Engineer: The target is an Ig-like domain-containing protein from Actinomadura: MRSLTALFLLLCAACTSHDPPKAAQPKPGPCESGDVTLTARRGERPPPLCLTVGAVLRVVAEPSSRQPWSPLTSTDEQVLSCVSRPGSEGTITATCTARRPGRATVATVTAPFPGDPRGPAQFRWTRQIEVVAHGRA

The starting binder is a nanobody: QVQLQESGGGLVQPGGSLRLSCAASGSISSINIMGWYRQVPGKERELVATINSAGNTVFADSARGRFTISRGNAKNTVYLQMNNLKPEDTAVYYCWSLRIPPDFTDTWGQGTQVTVSS

Predicted structure:
């Protein structure tokens, strides 16, 4: 009994000493009020981004010559209005303006390849955008 | 559920023009992007053009300058105007639509044949 109790206490101490260092979870930072530039890369799942009304988000997708990126699309143009322009090598460049408070997702995808499971995979890039009035903190 | 119906394919001489149409039905309010892909037998299906709900477009290099894409007033129809057609444009043309969040659901039409031949 005493040995099991001592072992149990040692395991509790070891549990506290085994706490991983606090990984720096990105805090939701203050909302961005100026120009923000992002690169859309395959396989990324970036955290939500907060913008103030009037902020400008620029998105540039990495090259994708065989499977051009689709026009960057906002799920709510009243909250976040986007204009996309294609570039060379299947890139897309988009400029989005935060128009009014709310939430929108921006997304782009490479060309799908249906009917051939060995064909190039469709890649998807999304970012959730929260728009707030005047410098939410 | 979305259904896509293509029309307007056919046989045309080099330098000619065709206009493809695609009508979407079903749960169409959720469609974010529409467009056209094409496939030559034995090759991968490739992008021709896409257009999103805000009217922004992307074209493949082979189509840029010769093709235009537009949508109808109700945003449930997409058109591909193909000018100065070349034998290399011979393919089956597929209409495509995409609902983006939350599920990224795409739908394909059955295809329409375009043949450019002298």
């Amino acid at each position: 009994m005493r040995s099991l109790t001592a072992l149990f206490l040692l395991l509790c101490a070891a549990c506290t000493s085994h706490d991983p260092p606090k990984a720096a979870q990105p805090k939701p930072g203050p909302c961005e009020s100026g120009d923000v530039t992002l690169t859309a890369r395959r396989g990324e799942r970036p955290p939500p981004l907060c913008l103030t009304v009037g902020a400008v988000l620029r998105v540039v997708a990495e090259p994708s010559s065989r499977q051009p990126w689709s026009p960057l699309t906002s799920t709510d143009e009243q909250v976040l209005s986007c204009v996309s322009r294609p570039g060379s090598e299947g890139t897309i460049t988009a400029t989005c303006t935060a128009r009014r408070p709310g939430r929108a997702t921006v997304a782009t995808v490479t060309a799908p390849f249906p009917g051939d499971p060995r064909g190039p995979a469709q890649f998807r890039w999304t970012r959730q955008i929260e728009v707030v009035a005047h410098g939410r903190a | 559920q979305v259904q896509l119906q293509e029309s307007g394919g056919g046989l045309v001489q080099p330098g000619g023009s065709l206009r493809l149409s695609c009508a979407a039905s079903g749960s169409i309010s959720s469609i974010n992007i529409m467009g056209w892909y094409r496939q030559v037998p034995g090759k991968e299906r490739e992008l021709v053009a896409t257009i999103n709900s805000a009217g922004n477009t992307v074209f493949a290099d082979s189509a840029r300058g010769r093709f235009t894409i537009s949508r109808g007033n109700a945003k449930n129809t997409v058109y591909l105007q193909m000018n100065n057609l070349k034998p290399e444009d011979t393919a089956v043309y597929y209409c495509w639509s995409l609902r983006i969040p939350p599920d990224f659901t795409d739908t394909w039409g059955q295809g329409t044949q375009v043949t450019v031949s002298s």

With each chain numbered sequentially, not by an antibody scheme, how does the binder sit?

Analyst: Every structure and binding effect here is computed, not measured. In the binder's CDR2, N52 hydrogen-bonds to the target's T73 and the backbone of L72. N56 bonds to the backbone of target C82 and S84, while V58 rests on the target's P71 and P86.

In CDR3, L98, I100, P101 and F104 cover a strand surface that includes target T105, A107, V109, R124 and T126. From the framework, Y37, L47 and W108 meet the target's loops at P68, A111 and P112, and E44 forms a salt bridge with target R66.

Engineer: The first round swaps in N52Y, N56S, I100F and F104L. How does that change binding?

Analyst: It sharply erodes predicted binding, and no reliable pose emerges. Both hydrogen-bonding asparagines of CDR2 are replaced, while two hydrophobic CDR3 contacts change size. Any of these could hurt, so I can't single one out. The starting design remains the current lead.

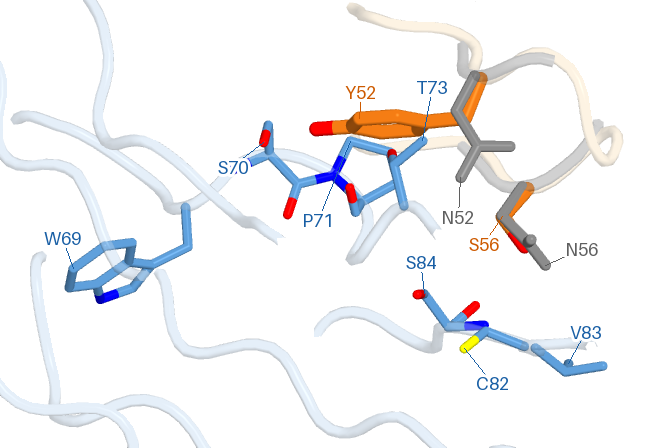
N52Y and N56S near target P71, T73 and S84, with the variant laid onto the earlier pose, old side chains gray, new ones orange and target residues blue. Each close-up shows one of several predicted models, with close polar atoms joined by dashes; the text follows the consensus of the predictions, so the two can differ.

Engineer: Would F104E alone improve on the current lead?

Analyst: No, it is a large predicted setback, with no dependable placement of the binder. F104 lies across target A107, V109, R124 and T126, and its backbone bonds to R124. Glutamate might seem a good partner for that arginine, but I infer that the patch needs a broad nonpolar cover, which a small charged group cannot supply. F104 stays.

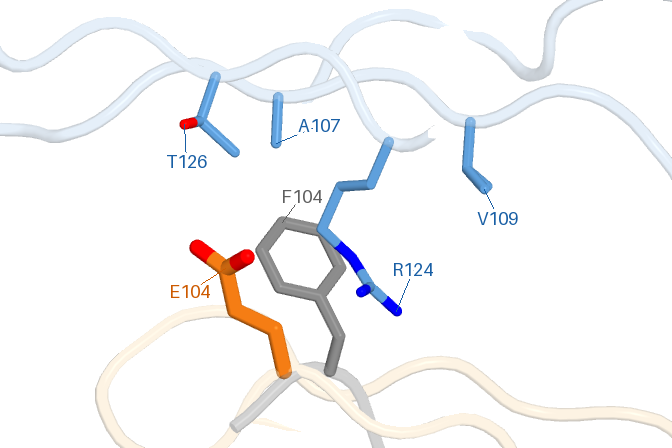
F104E beside target A107, V109, R124 and T126.

Engineer: Do I33F, N56L, L98E and F104M together leave binding better or worse?

Analyst: Much worse, by prediction, and the binder finds no convincing position. I33 only grazes the target's S70, P71 and T73, but the other three have firmer roles. Leucine at 56 has no side-chain hydrogen bonds to offer, glutamate at 98 puts charge where leucine meets target V109, and methionine at 104 gives up the flat ring. The blame can't be divided, and none is kept.

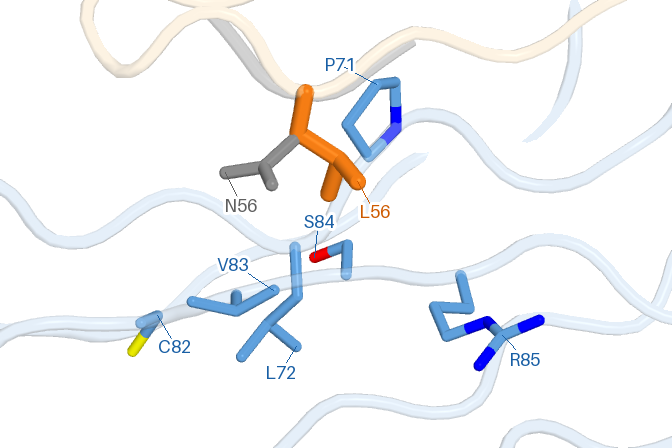
N56L near target C82, V83 and S84, with the variant laid onto the earlier pose.

Engineer: Does a variant with T50W and I100V bind less or more avidly?

Analyst: More avidly, the prediction says. In CDR2, T50 hardly reaches target P71, whereas tryptophan spreads over P68, W69, S70, P71 and A111. V100 keeps target A107 but lets go of T73, which the binder's N32 now touches. Binder Y37 loses its contact with A111, L47 with P68, and P101 with T75.

The likeliest explanation is that the large ring fills an underused space between two target loops, though the swaps aren't tested separately. Both enter the current lead.

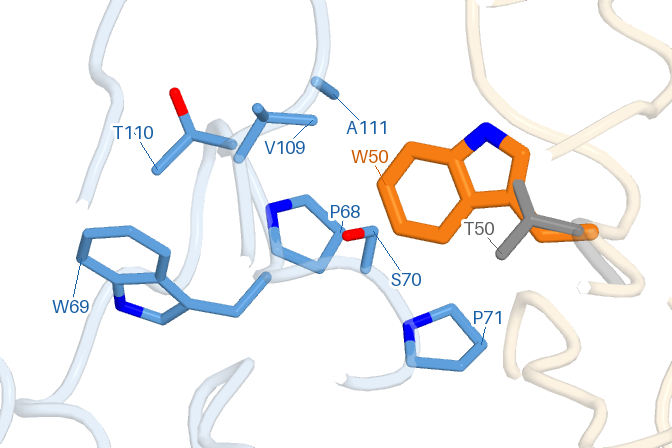
T50W among target P68, W69, S70, P71 and A111.

Engineer: Which way do I33Y, W50T, N56R and V58T shift affinity?

Analyst: Steeply downward in the prediction, leaving no trustworthy pose. The tryptophan's broad contact is given up, a long cation replaces the asparagine bonded to target S84, and a hydroxyl enters the valine's spot against target P71 and P86. With a bulkier residue at 33 too, there are several plausible causes. The current lead stands.

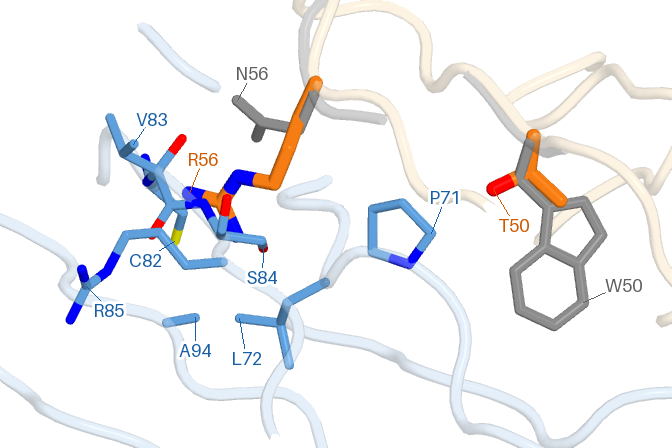
N56R and W50T with target P71, V83 and S84, the variant laid onto the earlier pose.

Engineer: If I drop the variant with just I33Y and N56S from the panel, do I miss a better binder?

Analyst: No, drop it, because predicted binding declines severely. The binder adopts a different pose. Y33 leans on target P71 and T73, which isoleucine only brushes, but S56 has no lasting contact, so the hold on target V83 and S84 is gone. Serine may be too short, or tyrosine may push the binder out of place.

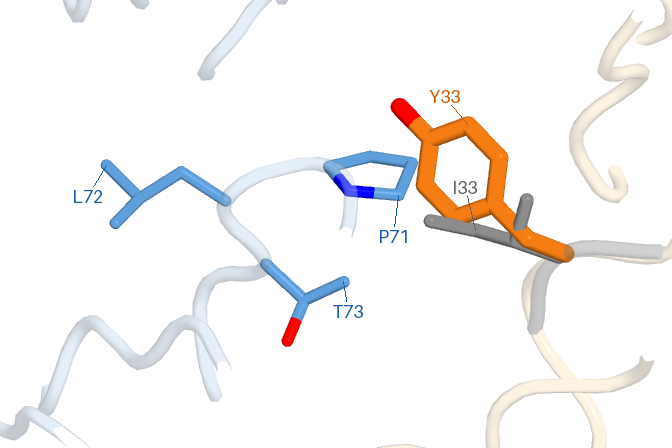
I33Y near target P71, L72 and T73, with the old binder laid onto the new pose.

Engineer: What does N56D alone do to binding?

Analyst: It leaves predicted binding about as it is. Aspartate keeps the contacts with target V83 and S84 and the bond to the S84 backbone. It adds another hydrogen bond to S84 and touches target P71, without a clear benefit. The two residues are nearly the same shape and both accept hydrogen bonds, which probably makes them interchangeable here. The current lead keeps N56.

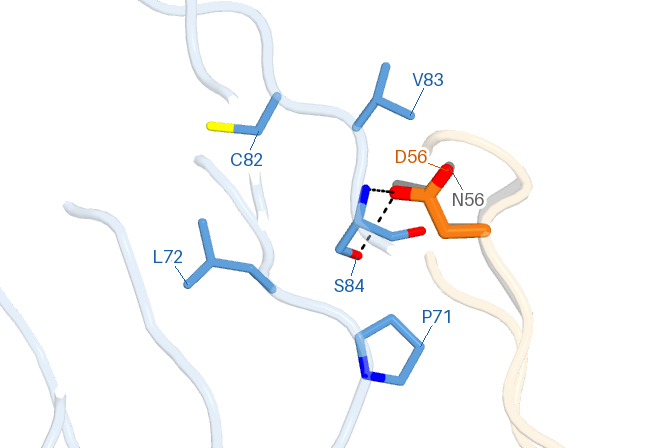
N56D beside target P71, V83 and S84.

Engineer: Would A54L, V58Y, L98R and D106M make an improvement?

Analyst: No, they are a major setback in the model, which cannot place the binder with confidence. A54 only skims target E77 and C82, and D106 has no stable contact. Tyrosine at 58 may crowd the target's P71 and P86, and arginine at 98 may suit target V109 poorly. Neither suspicion is tested alone, and all four are discarded.

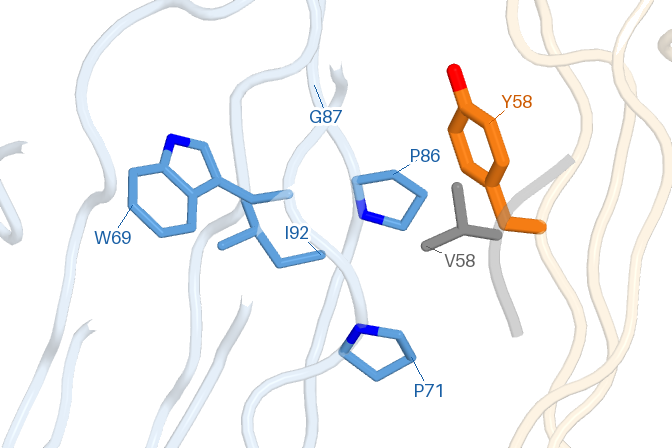
V58Y near target W69, P71, P86 and I92.

Engineer: Is binding better or worse with N32T and L98Q?

Analyst: Far worse, as computed, with no settled pose. In the current lead, N32 touches target T73 and L98 lies against target V109. Glutamine makes that nonpolar pairing partly polar, which could be costly, but the branched threonine in CDR1 could also be responsible. Neither goes forward.

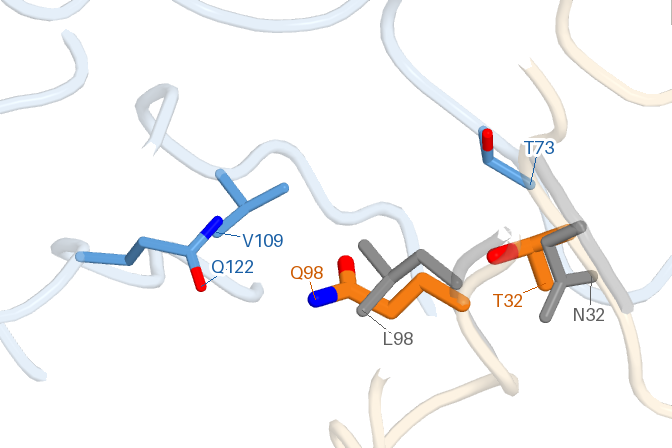
L98Q and N32T with target T73, V109 and Q122.

Engineer: Does the I33L variant bind less or more avidly than the current lead?

Analyst: It is predicted to bind more avidly. Where isoleucine only grazes the target loop, leucine settles against S70 and P71. The binder's W50 also gains target T110, while P101 loses target A107. Leucine is the same size but branches farther from the backbone, so I read this as a better fit of shape. L33 joins the current lead.

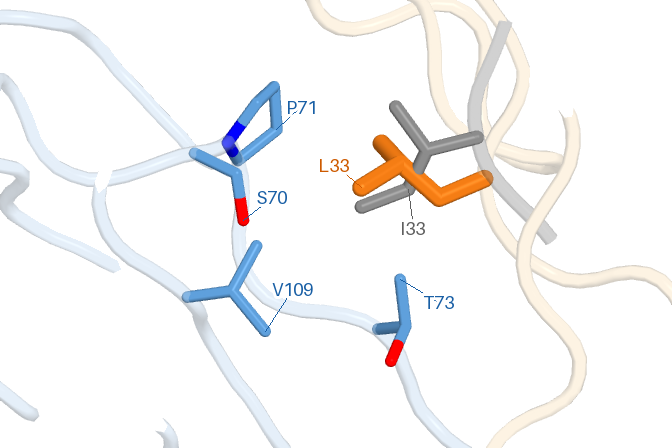
I33L beside target S70, P71, T73 and V109.

Engineer: In which direction do W50Y and N56Y move affinity?

Analyst: Predicted affinity falls a long way, and no credible pose remains. W50 spans target P68 through P71 plus T110 and A111, which a single ring may not manage. At 56, tyrosine is much bulkier than the asparagine nestled against target P71, V83 and S84. Either could explain the loss, so both are left behind.

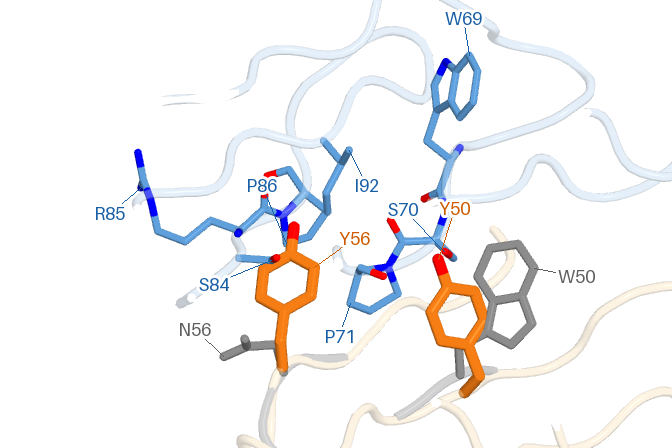
W50Y and N56Y near target W69, P71, S84 and P86, with the variant laid onto the earlier pose.

Engineer: Would I miss a better binder by dropping the variant with S30G, S53T, N56D and P101D?

Analyst: Yes, keep it, since it is expected to bind better. The clearest change is at 101, where proline's contacts with target T105 and T126 give way to an aspartate hydrogen-bonded to target T75. The neighboring V100 picks up target T105.

Position 30 still makes no regular contact, T53 skims target E77 as serine does, and D56 repeats asparagine's contacts. Since N56D alone is neutral in an earlier round, D101 is a reasonable guess for the gain, but it isn't isolated. All four pass into the current lead.

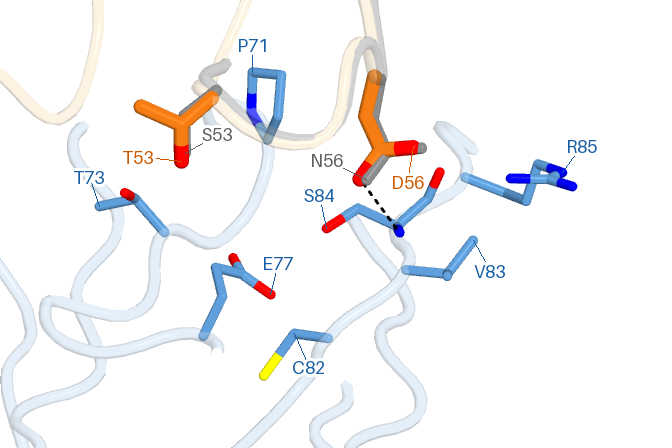
N56D and S53T near target E77, V83 and S84.

Engineer: How do W50T and V58L change binding?

Analyst: They erode it heavily in the prediction. L58 meets the same target prolines as valine, P71 and P86. T50, however, abandons target W69, S70, T110 and A111 and scarcely reaches P71. Binder L47 loses target A111, and D56 loses P71.

The binder's W96 gains target V109 and F104 regains its backbone bond to R124, evidently without compensating. The missing tryptophan is the likelier cause, and the current lead is unchanged.

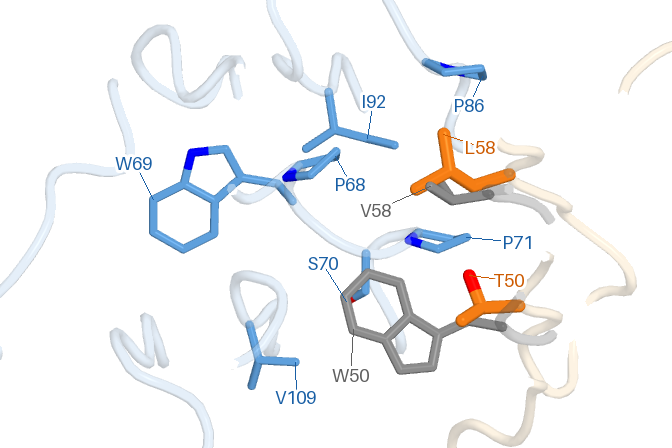
V58L and W50T among target W69, S70, P71 and P86.

Engineer: Would T53N, D56T, V100R and F104E improve on the current lead?

Analyst: No, the predicted setback is large, and the pose becomes uncertain. F104E, already damaging alone, again takes the ring off target V109, R124 and T126. Arginine also replaces a compact valine lying against target T75, T105 and A107. The two CDR2 swaps can't be judged against that background, and nothing carries over.

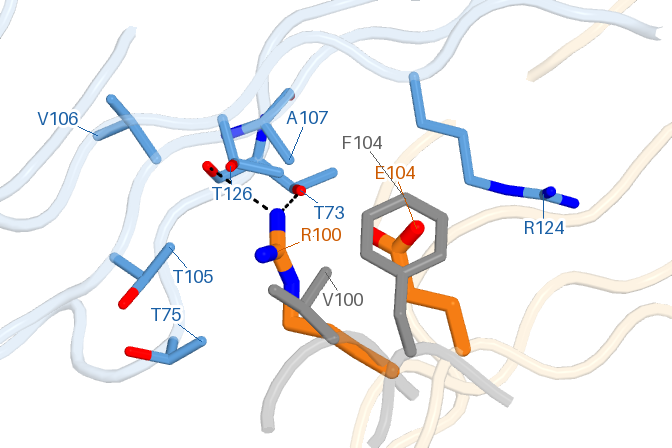
V100R and F104E near target T75, T105, A107, R124 and T126.

Engineer: Do W50T and D101P leave binding better or worse?

Analyst: The prediction is much worse, and the pose shifts. T50 again retains only a slight touch on target P71. Proline at 101 rests on target T105 and A107 but cannot make the hydrogen bond to T75.

Binder L47, V58 and V100 lose target A111, P86 and T75 respectively, despite gains for L98 on V109, F104 on R124 and W108 on P112. Earlier leads tolerate P101, so I suspect W50T most. Neither is kept.

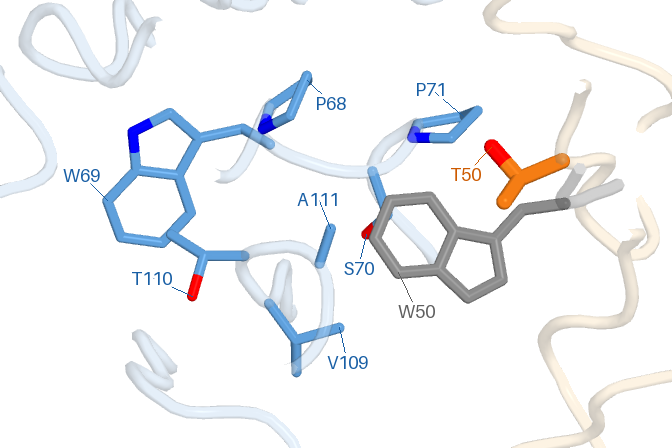
W50T among target W69, S70, P71, T110 and A111.

Engineer: Which design comes out best overall?

Analyst: The one carrying S30G, I33L, T50W, S53T, N56D, I100V and P101D. Its modelled interface is confident, and it is predicted to bind far better than the start: QVQLQESGGGLVQPGGSLRLSCAASGSISGINLMGWYRQVPGKERELVAWINTAGDTVFADSARGRFTISRGNAKNTVYLQMNNLKPEDTAVYYCWSLRVDPDFTDTWGQGTQVTVSS

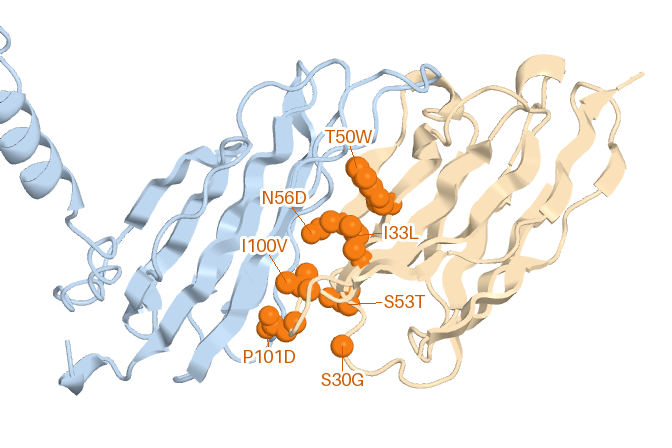
The whole final complex, with the target pale blue, the binder pale orange and side chains that differ from the start as orange spheres.

Engineer: So what does this target want from a binder?

Analyst: The predictions favor close packing around the target's P71. That means tryptophan at binder position 50, bridging the W69–P71 and T110–A111 loops, with leucine at 33 and valine at 58. N52 bonds to the target's L72 backbone, and either asparagine or aspartate at 56 bonds to its S84 backbone.

In CDR3, they favor phenylalanine at 104 over target V109, R124 and T126, a compact hydrophobic residue at 100 and, more tentatively, aspartate at 101 for target T75.

The clearest thing to avoid is glutamate at 104, followed by shrinking W50. Aromatics at 33, other residues at 56 and polar or charged ones at 98 appear only in combinations predicted to fare badly, so those warnings are less certain.